# A minibinder for a bacterial VRR-NUC domain-containing protein

Target: MNGSSEKAIVGKILRFLNALPGCVARKRWGGGMGVAGDPDITGCLCGHHLEFEVKRPGEQPTVLQAKRLEEWRQAGAVVAVVTSVEEVRSILASEGLLEADGAETS

Starting binder: QSESDKRFERYFYAMLFILEELAKDGELSPKSEKIYEKFKKDAEKIKNMSKKEREKVKKLNKEDMEIVKKEQ

The two are predicted to dock like this:
Amino acid sequence: MNGSSEKAIVGKILRFLNALPGCVARKRWGGGMGVAGDPDITGCLCGHHLEFEVKRPGEQPTVLQAKRLEEWRQAGAVVAVVTSVEEVRSILASEGLLEADGAETS
Amino acid sequence: QSESDKRFERYFYAMLFILEELAKDGELSPKSEKIYEKFKKDAEKIKNMSKKEREKVKKLNKEDMEIVKKEQ
Repeated sequence: MNGSSEKAIVGKILRFLNALPGCVARKRWGGGMGVAGDPDITGCLCGHHLEFEVKRPGEQPTVLQAKRLEEWRQAGAVVAVVTSVEEVRSILASEGLLEADGAETS
Repeated sequence: QSESDKRFERYFYAMLFILEELAKDGELSPKSEKIYEKFKKDAEKIKNMSKKEREKVKKLNKEDMEIVKKEQ
């Protein structure tokens, strides 16, 4: 596995999210009972709904995946297309769900 | 536990996770390994840290993570 597969990235992000106090995250199963194009990861962090689409670096979401993310965003979820744990951390920090790296807040 | 306390804990555990992933890859320098051990010790104490201690820890952690990132 030269460079992380999408599956490996999803697994790492799930482990990261579930290690955060107040966070539960699950892989969304996209089989016959799922909604086509829904994000890979669904979760909740202290009452904040999370929906993340995972891609390898340089890959883009499909048109349908982008549409689903926008639907979730309009409903109030924190949404993003992410390629790494660091991107997830940065998004959570920007949403005020954890302290930002190097922020001097009071 | 206040919202500020929770945001600090998440910040701390996020940093610890990053260090643990680097340790699994076997790529921590001796300096970064000391930083990781310090983070593990601090994780045991974050509930008992005063606000003053937390501010000091955040400053040190920022410097430490800059060191770790440069060594990557």

All structures and binding changes here are computed predictions, not measurements.

## Helix 1 and the loop beyond it

Will the target be bound less tightly after the binder swap R7E?

Prediction: Yes, less tightly. R7, in helix 1, rests against target loop residues L97 and L98 and shares a backbone hydrogen bond with E99. The mutant has no reliable pose, but glutamate plausibly clashes with E99's negative charge.

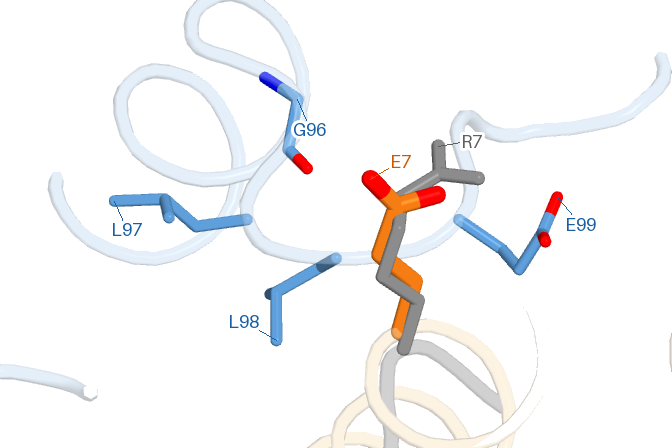
R7E beside target G96 to E99, with the old side chain gray, the new one orange and target residues blue. In every panel, a dashed line is a polar contact in that particular model; only those that persist from model to model count as bonds in the text.

Is the R10F mutant worse at binding than the baseline?

Prediction: Yes, far worse. R10, in helix 1, hydrogen-bonds to the target backbone at P21 and L97 and contacts L45, C46 and L98. Phenylalanine's rigid ring cannot donate such bonds, which may explain why the mutant cannot be placed confidently.

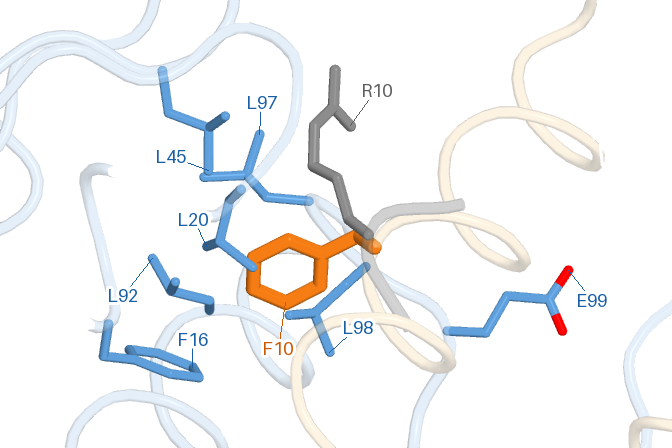
R10F laid onto the earlier design's pose, near target F16, L20, L45, L97 and L98.

What happens to binding with E27K?

Prediction: It is roughly unchanged, so the swap is not kept. Neither residue at this binder loop position steadily touches the target. Elsewhere, binder A14 loses contact with target R89 and binder E21 loses its salt bridge to R15, without evident cost.

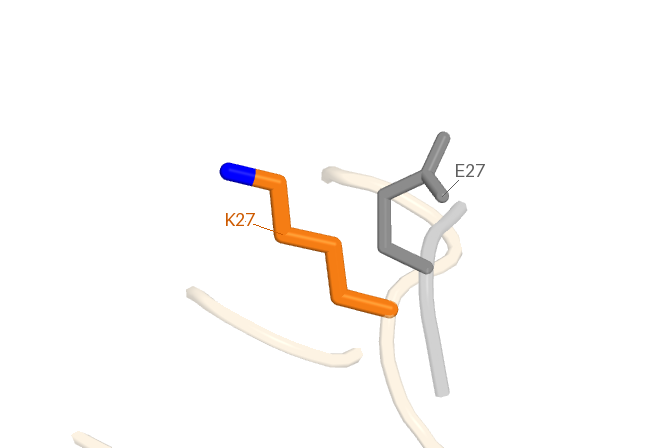
E27K, with no target residue close enough to draw.

Does D5A improve affinity?

Prediction: No, affinity is steady, and the starting design remains the baseline. This helix 1 position makes no lasting target contact with either side chain. Binder R7 gains a salt bridge to target E99, while A14 loses contact with R89.

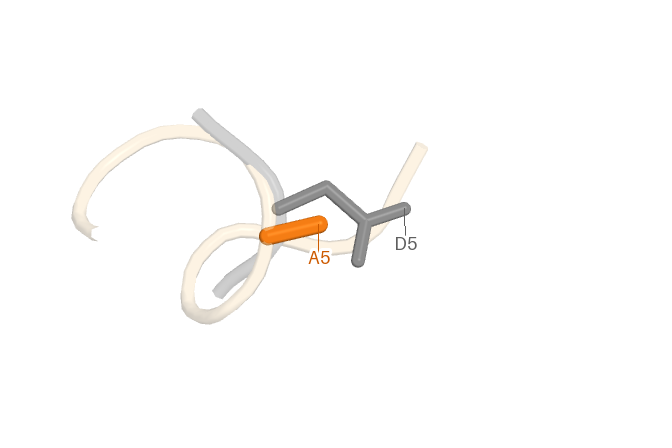
D5A, with no target residue within drawing range.

## Mid-helix 1 and helix 3

Will the target be bound less tightly after M15Q?

Prediction: No, more tightly, and this mutant becomes the baseline. M15, in helix 1, lies against target R89, whereas glutamine only grazes R89 and D101. Binder K62 also gains a hydrogen bond to the backbone of target A100. A polar amide may suit these charged surroundings better than oily methionine.

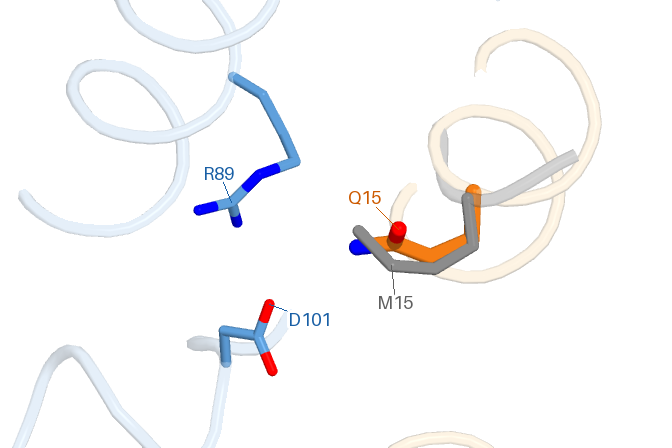
M15Q near target R89 and D101.

Is the K56E mutant worse at binding than the baseline?

Prediction: Yes, worse. Neither side chain at this helix 3 position steadily meets the target, although K62's bond to A100 disappears. Added negative charge might be unfavorable opposite the target's acidic loop, but direct contacts offer no explanation.

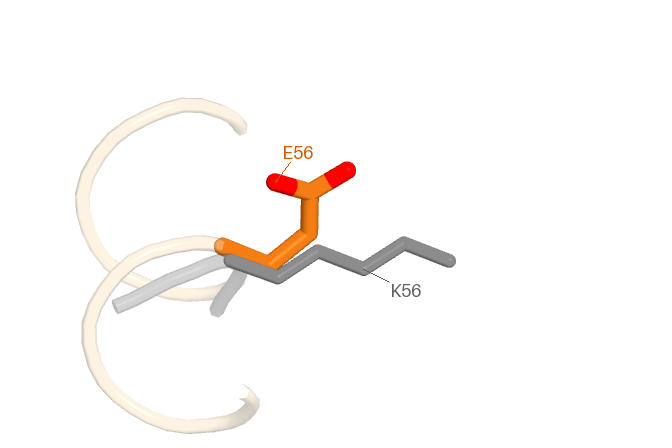
K56E, with no target residue near enough to show.

What happens to binding with F17Y?

Prediction: It gets much weaker. F17, in helix 1, sits against target F16, V85, K12 and R15, and the mutant has no dependable pose. Tyrosine adds only a hydroxyl, suggesting that this patch lacks room or a bonding partner for it.

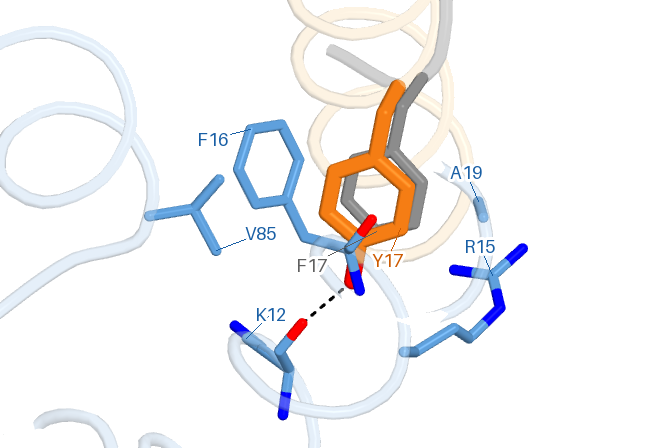
F17Y among target K12, R15, F16, A19 and V85.

Does F17L improve affinity?

Prediction: No, affinity drops. Leucine keeps target F16 and reaches A19, but gives up K12, R15 and V85. Binder I18 picks up V85 and Y11 picks up A100 and D101, while K62 loses its A100 bond. Together, the two swaps suggest that the patch prefers a broad, nonpolar ring.

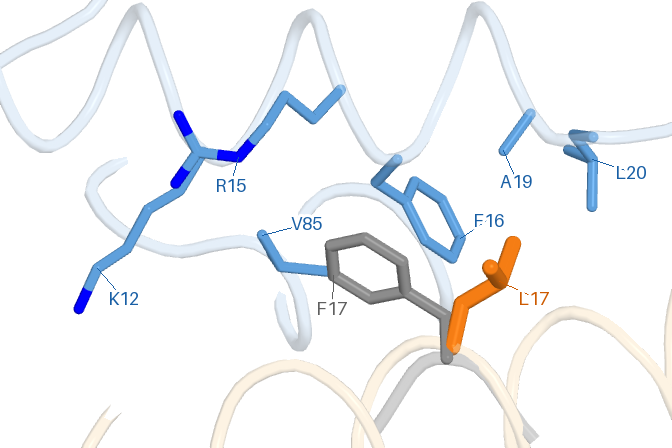
F17L among target K12, R15, F16, A19, L20 and V85.

## Charged edges and outer surface

Will the target be bound less tightly after R7E, now with Q15 in place?

Prediction: Yes, far less tightly. In this baseline, R7 contacts target G96, L97 and L98 and retains its backbone bond with E99. Glutamate again yields no trustworthy pose, consistent with repulsion from the acidic loop.

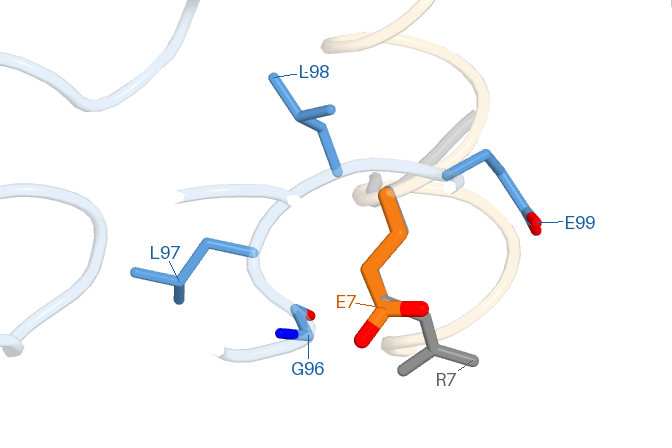
R7E beside target G96, L97, L98 and E99.

Is the K69N mutant worse at binding than the baseline?

Prediction: Yes, worse. K69, in helix 3, forms a salt bridge with target D101, despite lying near the like charge of R89. Short, neutral asparagine holds neither contact, and losing the bridge probably matters. Binder Y11 gains a hydrogen bond to D101, but E55 approaches the similarly charged target E99, and K62 loses its A100 bond.

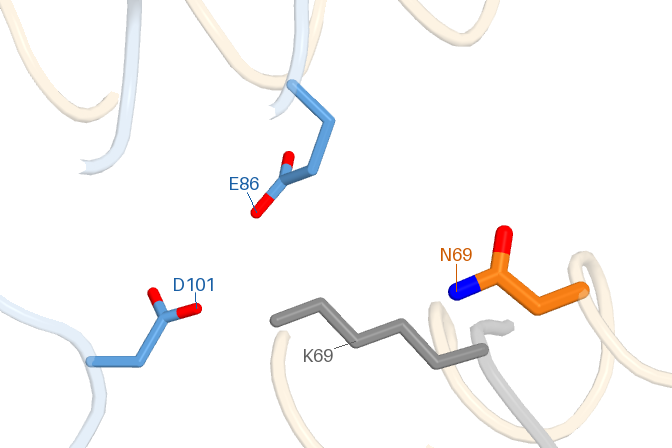
K69N near target E86 and D101.

What happens to binding with S4R?

Prediction: It gets weaker. S4, early in helix 1, only brushes target E99. Arginine brushes E99 and S106 without forming a salt bridge. These faint contacts do not explain the decline.

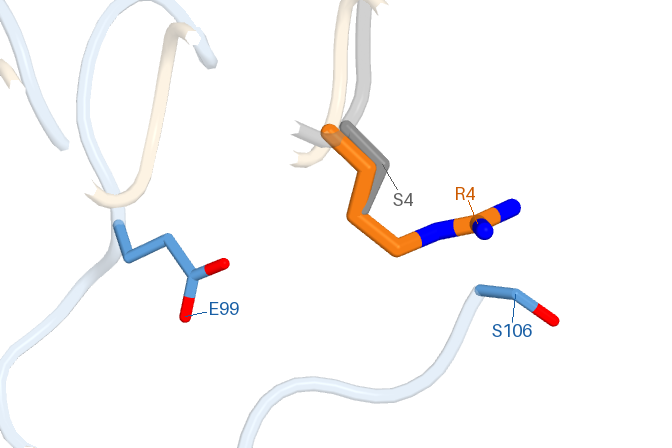
S4R near target E99 and S106.

Does E21D improve affinity?

Prediction: No, affinity drops. E21, in helix 1, forms a salt bridge with target R15. Aspartate, one carbon shorter, touches and pairs with target K12 instead, and K62's A100 bond is lost. The charge is unchanged, so reach appears to matter.

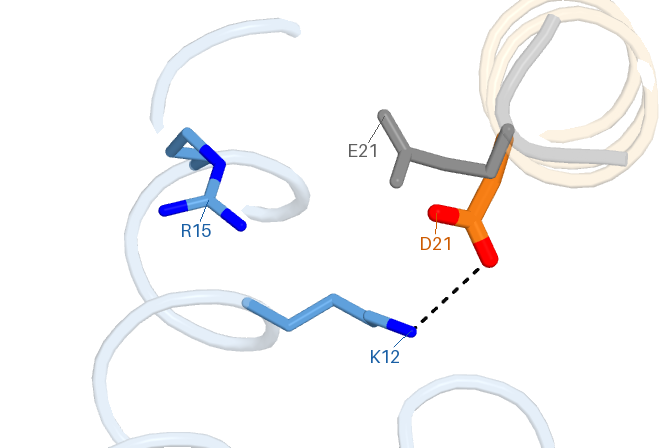
E21D beside target K12 and R15.

Will the target be bound less tightly after D5A, now with Q15 in place?

Prediction: No, more tightly, and A5 joins Q15 in the baseline. Position 5 still has no steady target contact, so contacts do not explain the gain. Alanine favors helices and removes a negative charge, but any benefit evidently depends on context, since the same swap was neutral earlier. K62's A100 bond disappears here too, making it a poor guide to outcomes.

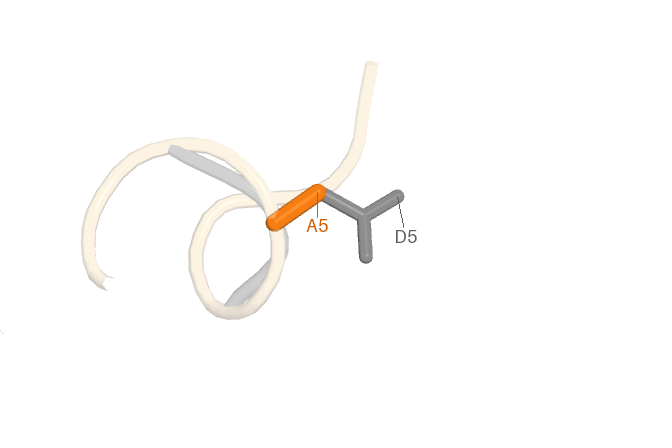
D5A, with no target residue close enough to draw.

## Facing the target's acidic loop and basic helix

Is the Y11R mutant worse at binding than the baseline?

Prediction: No, they are comparable, and tyrosine stays. Y11, in helix 1, contacts target E99 and D101 and hydrogen-bonds to D101. Arginine keeps the E99 contact and forms a salt bridge with D101, apparently an even trade.

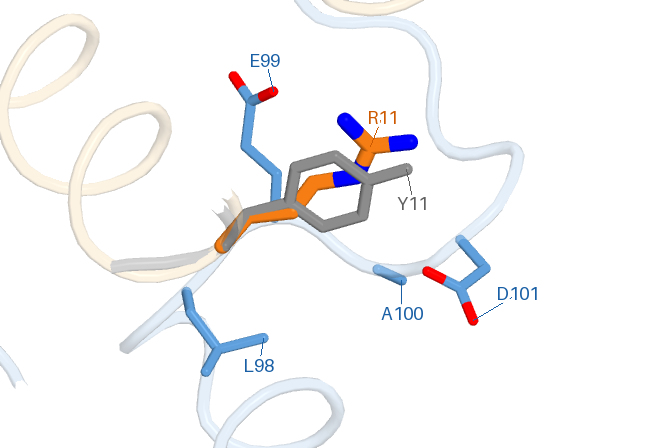
Y11R beside target L98, E99, A100 and D101.

What happens to binding with E21V?

Prediction: It gets much weaker. In this baseline, E21 touches target K12 and pairs with R15. The mutant has no convincing pose. Valine lacks both charge and reach, and is a poorer helix former, so it probably suits this basic patch even less than aspartate.

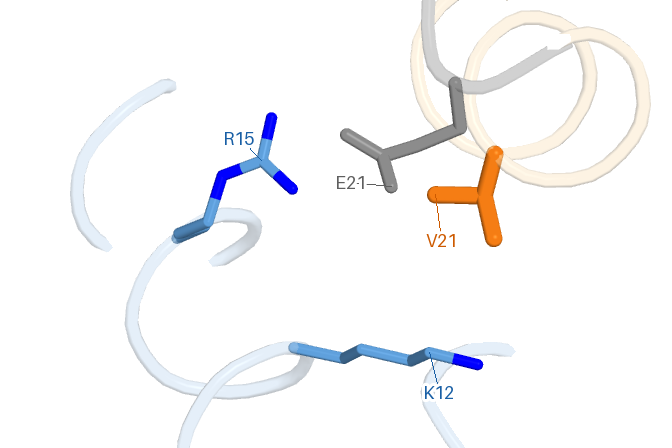
E21V beside target K12 and R15.

Does K62M improve affinity?

Prediction: No, affinity drops. K62, in helix 3, lightly touches target D101 and E104, while methionine only skims G102. The side chains are similar in length, suggesting that positive charge helps near these acids even without a firm salt bridge.

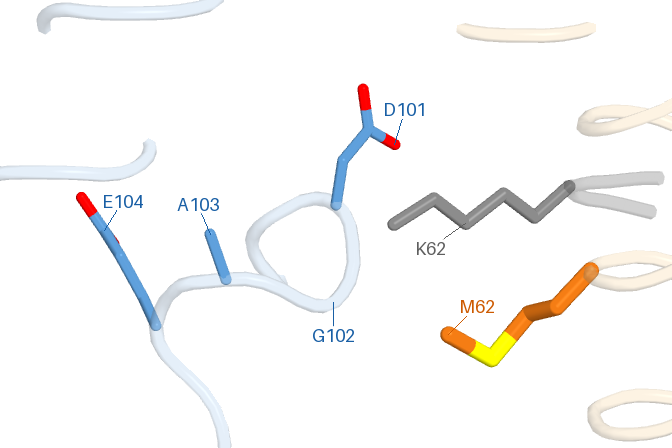
K62M near target D101, G102, A103 and E104.

Will the target be bound less tightly after Y11W?

Prediction: Yes, less tightly. Tryptophan keeps the contact with target E99 and the hydrogen bond to D101, but no longer lies against D101. Binder E9 gains contact with target P21 and K62 regains its A100 bond, while E21 loses its bridge to R15. The bulkier ring may shift the binder unfavorably.

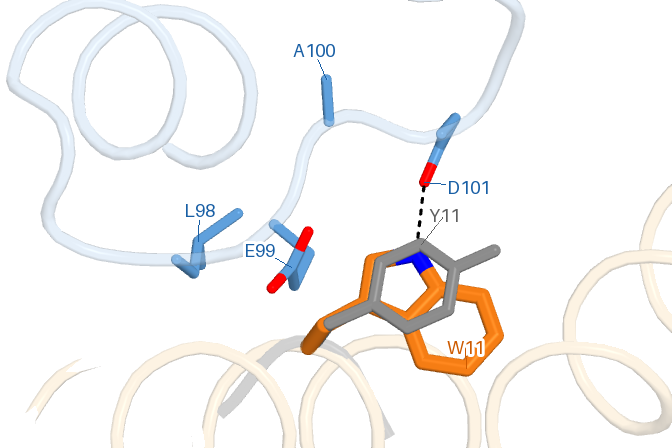
Y11W beside target L98, E99, A100 and D101.

Is the Y11N mutant worse at binding than the baseline?

Prediction: No, it is better, and N11 enters the baseline. Asparagine gives up target D101, contacts L98 and E99, and hydrogen-bonds to E99's backbone. Binder R7 trades its backbone bond with E99 for contact with that residue and a bond to G96's backbone. Target L98 now meets binder A14 rather than R10. A small amide may let the loop settle closer than tyrosine, arginine or tryptophan allows.

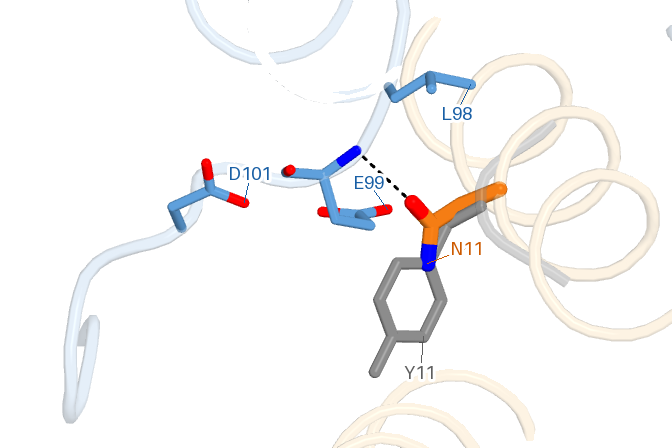
Y11N beside target L98, E99 and D101.

What happens to binding with R7V?

Prediction: It is roughly unchanged, and arginine stays. R7 now contacts target L97, L98 and E99, hydrogen-bonds to G96's backbone and forms a salt bridge with E99. Valine keeps only the contacts with L98 and E99. Arginine's polar bonds therefore seem dispensable in this baseline, hinting that the earlier R7E losses came from introducing negative charge.

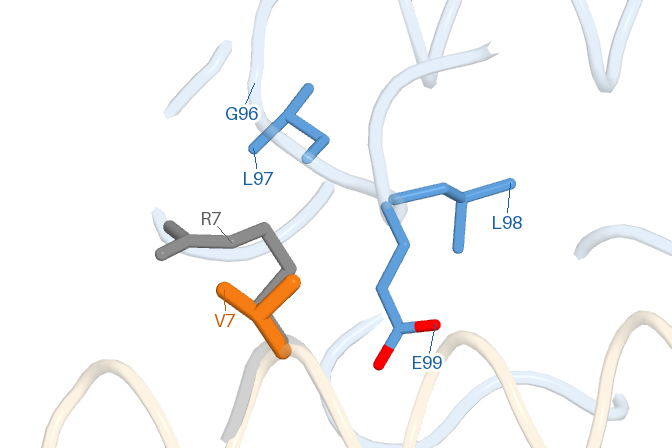
R7V beside target G96, L97, L98 and E99.

## What this target wants from a binder

The best design carries D5A, Y11N and M15Q. It is predicted to bind far better than the starting design, with a confidently modelled interface.

Final binder: QSESAKRFERNFYAQLFILEELAKDGELSPKSEKIYEKFKKDAEKIKNMSKKEREKVKKLNKEDMEIVKKEQ

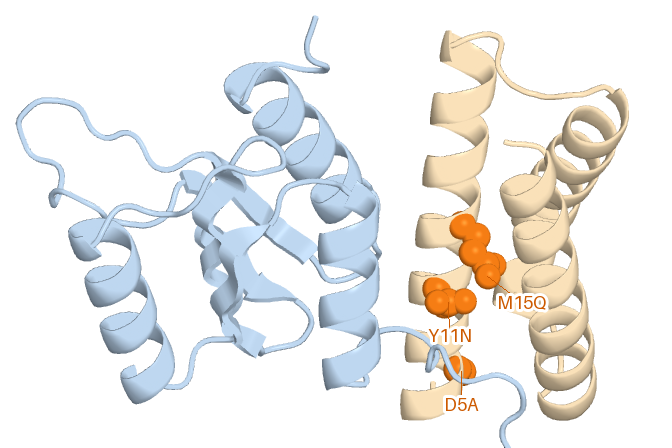
The final complex, with the target pale blue, the binder pale orange and side chains that differ from the start as orange spheres.

The predictions favor an interface carried by binder helix 1. Position 10 favors arginine, which bonds to the backbone of target L97 and contacts P21, L45 and C46. Position 17 favors phenylalanine against target F16, V85, K12 and R15, and position 21 favors glutamate, long enough to pair with R15. Binder Y13 and A14 add contacts with target P21, F16 and L98.

Along the target's acidic loop, the predictions favor small, polar asparagine at binder position 11, glutamine at 15, and either arginine or valine at 7. Helix 3 supports this side, with K58 pairing with target E99 and K62 bonding to G102's backbone. Lysine is also preferred over the replacements tried at 56, 62 and 69. Alanine at 5 helps in the presence of Q15, for reasons the contacts do not reveal.

The predictions argue most strongly against glutamate at binder position 7, phenylalanine at 10, tyrosine at 17 and valine at 21. Arginine at 4, tryptophan at 11, leucine at 17 and aspartate at 21 are also expected to weaken binding.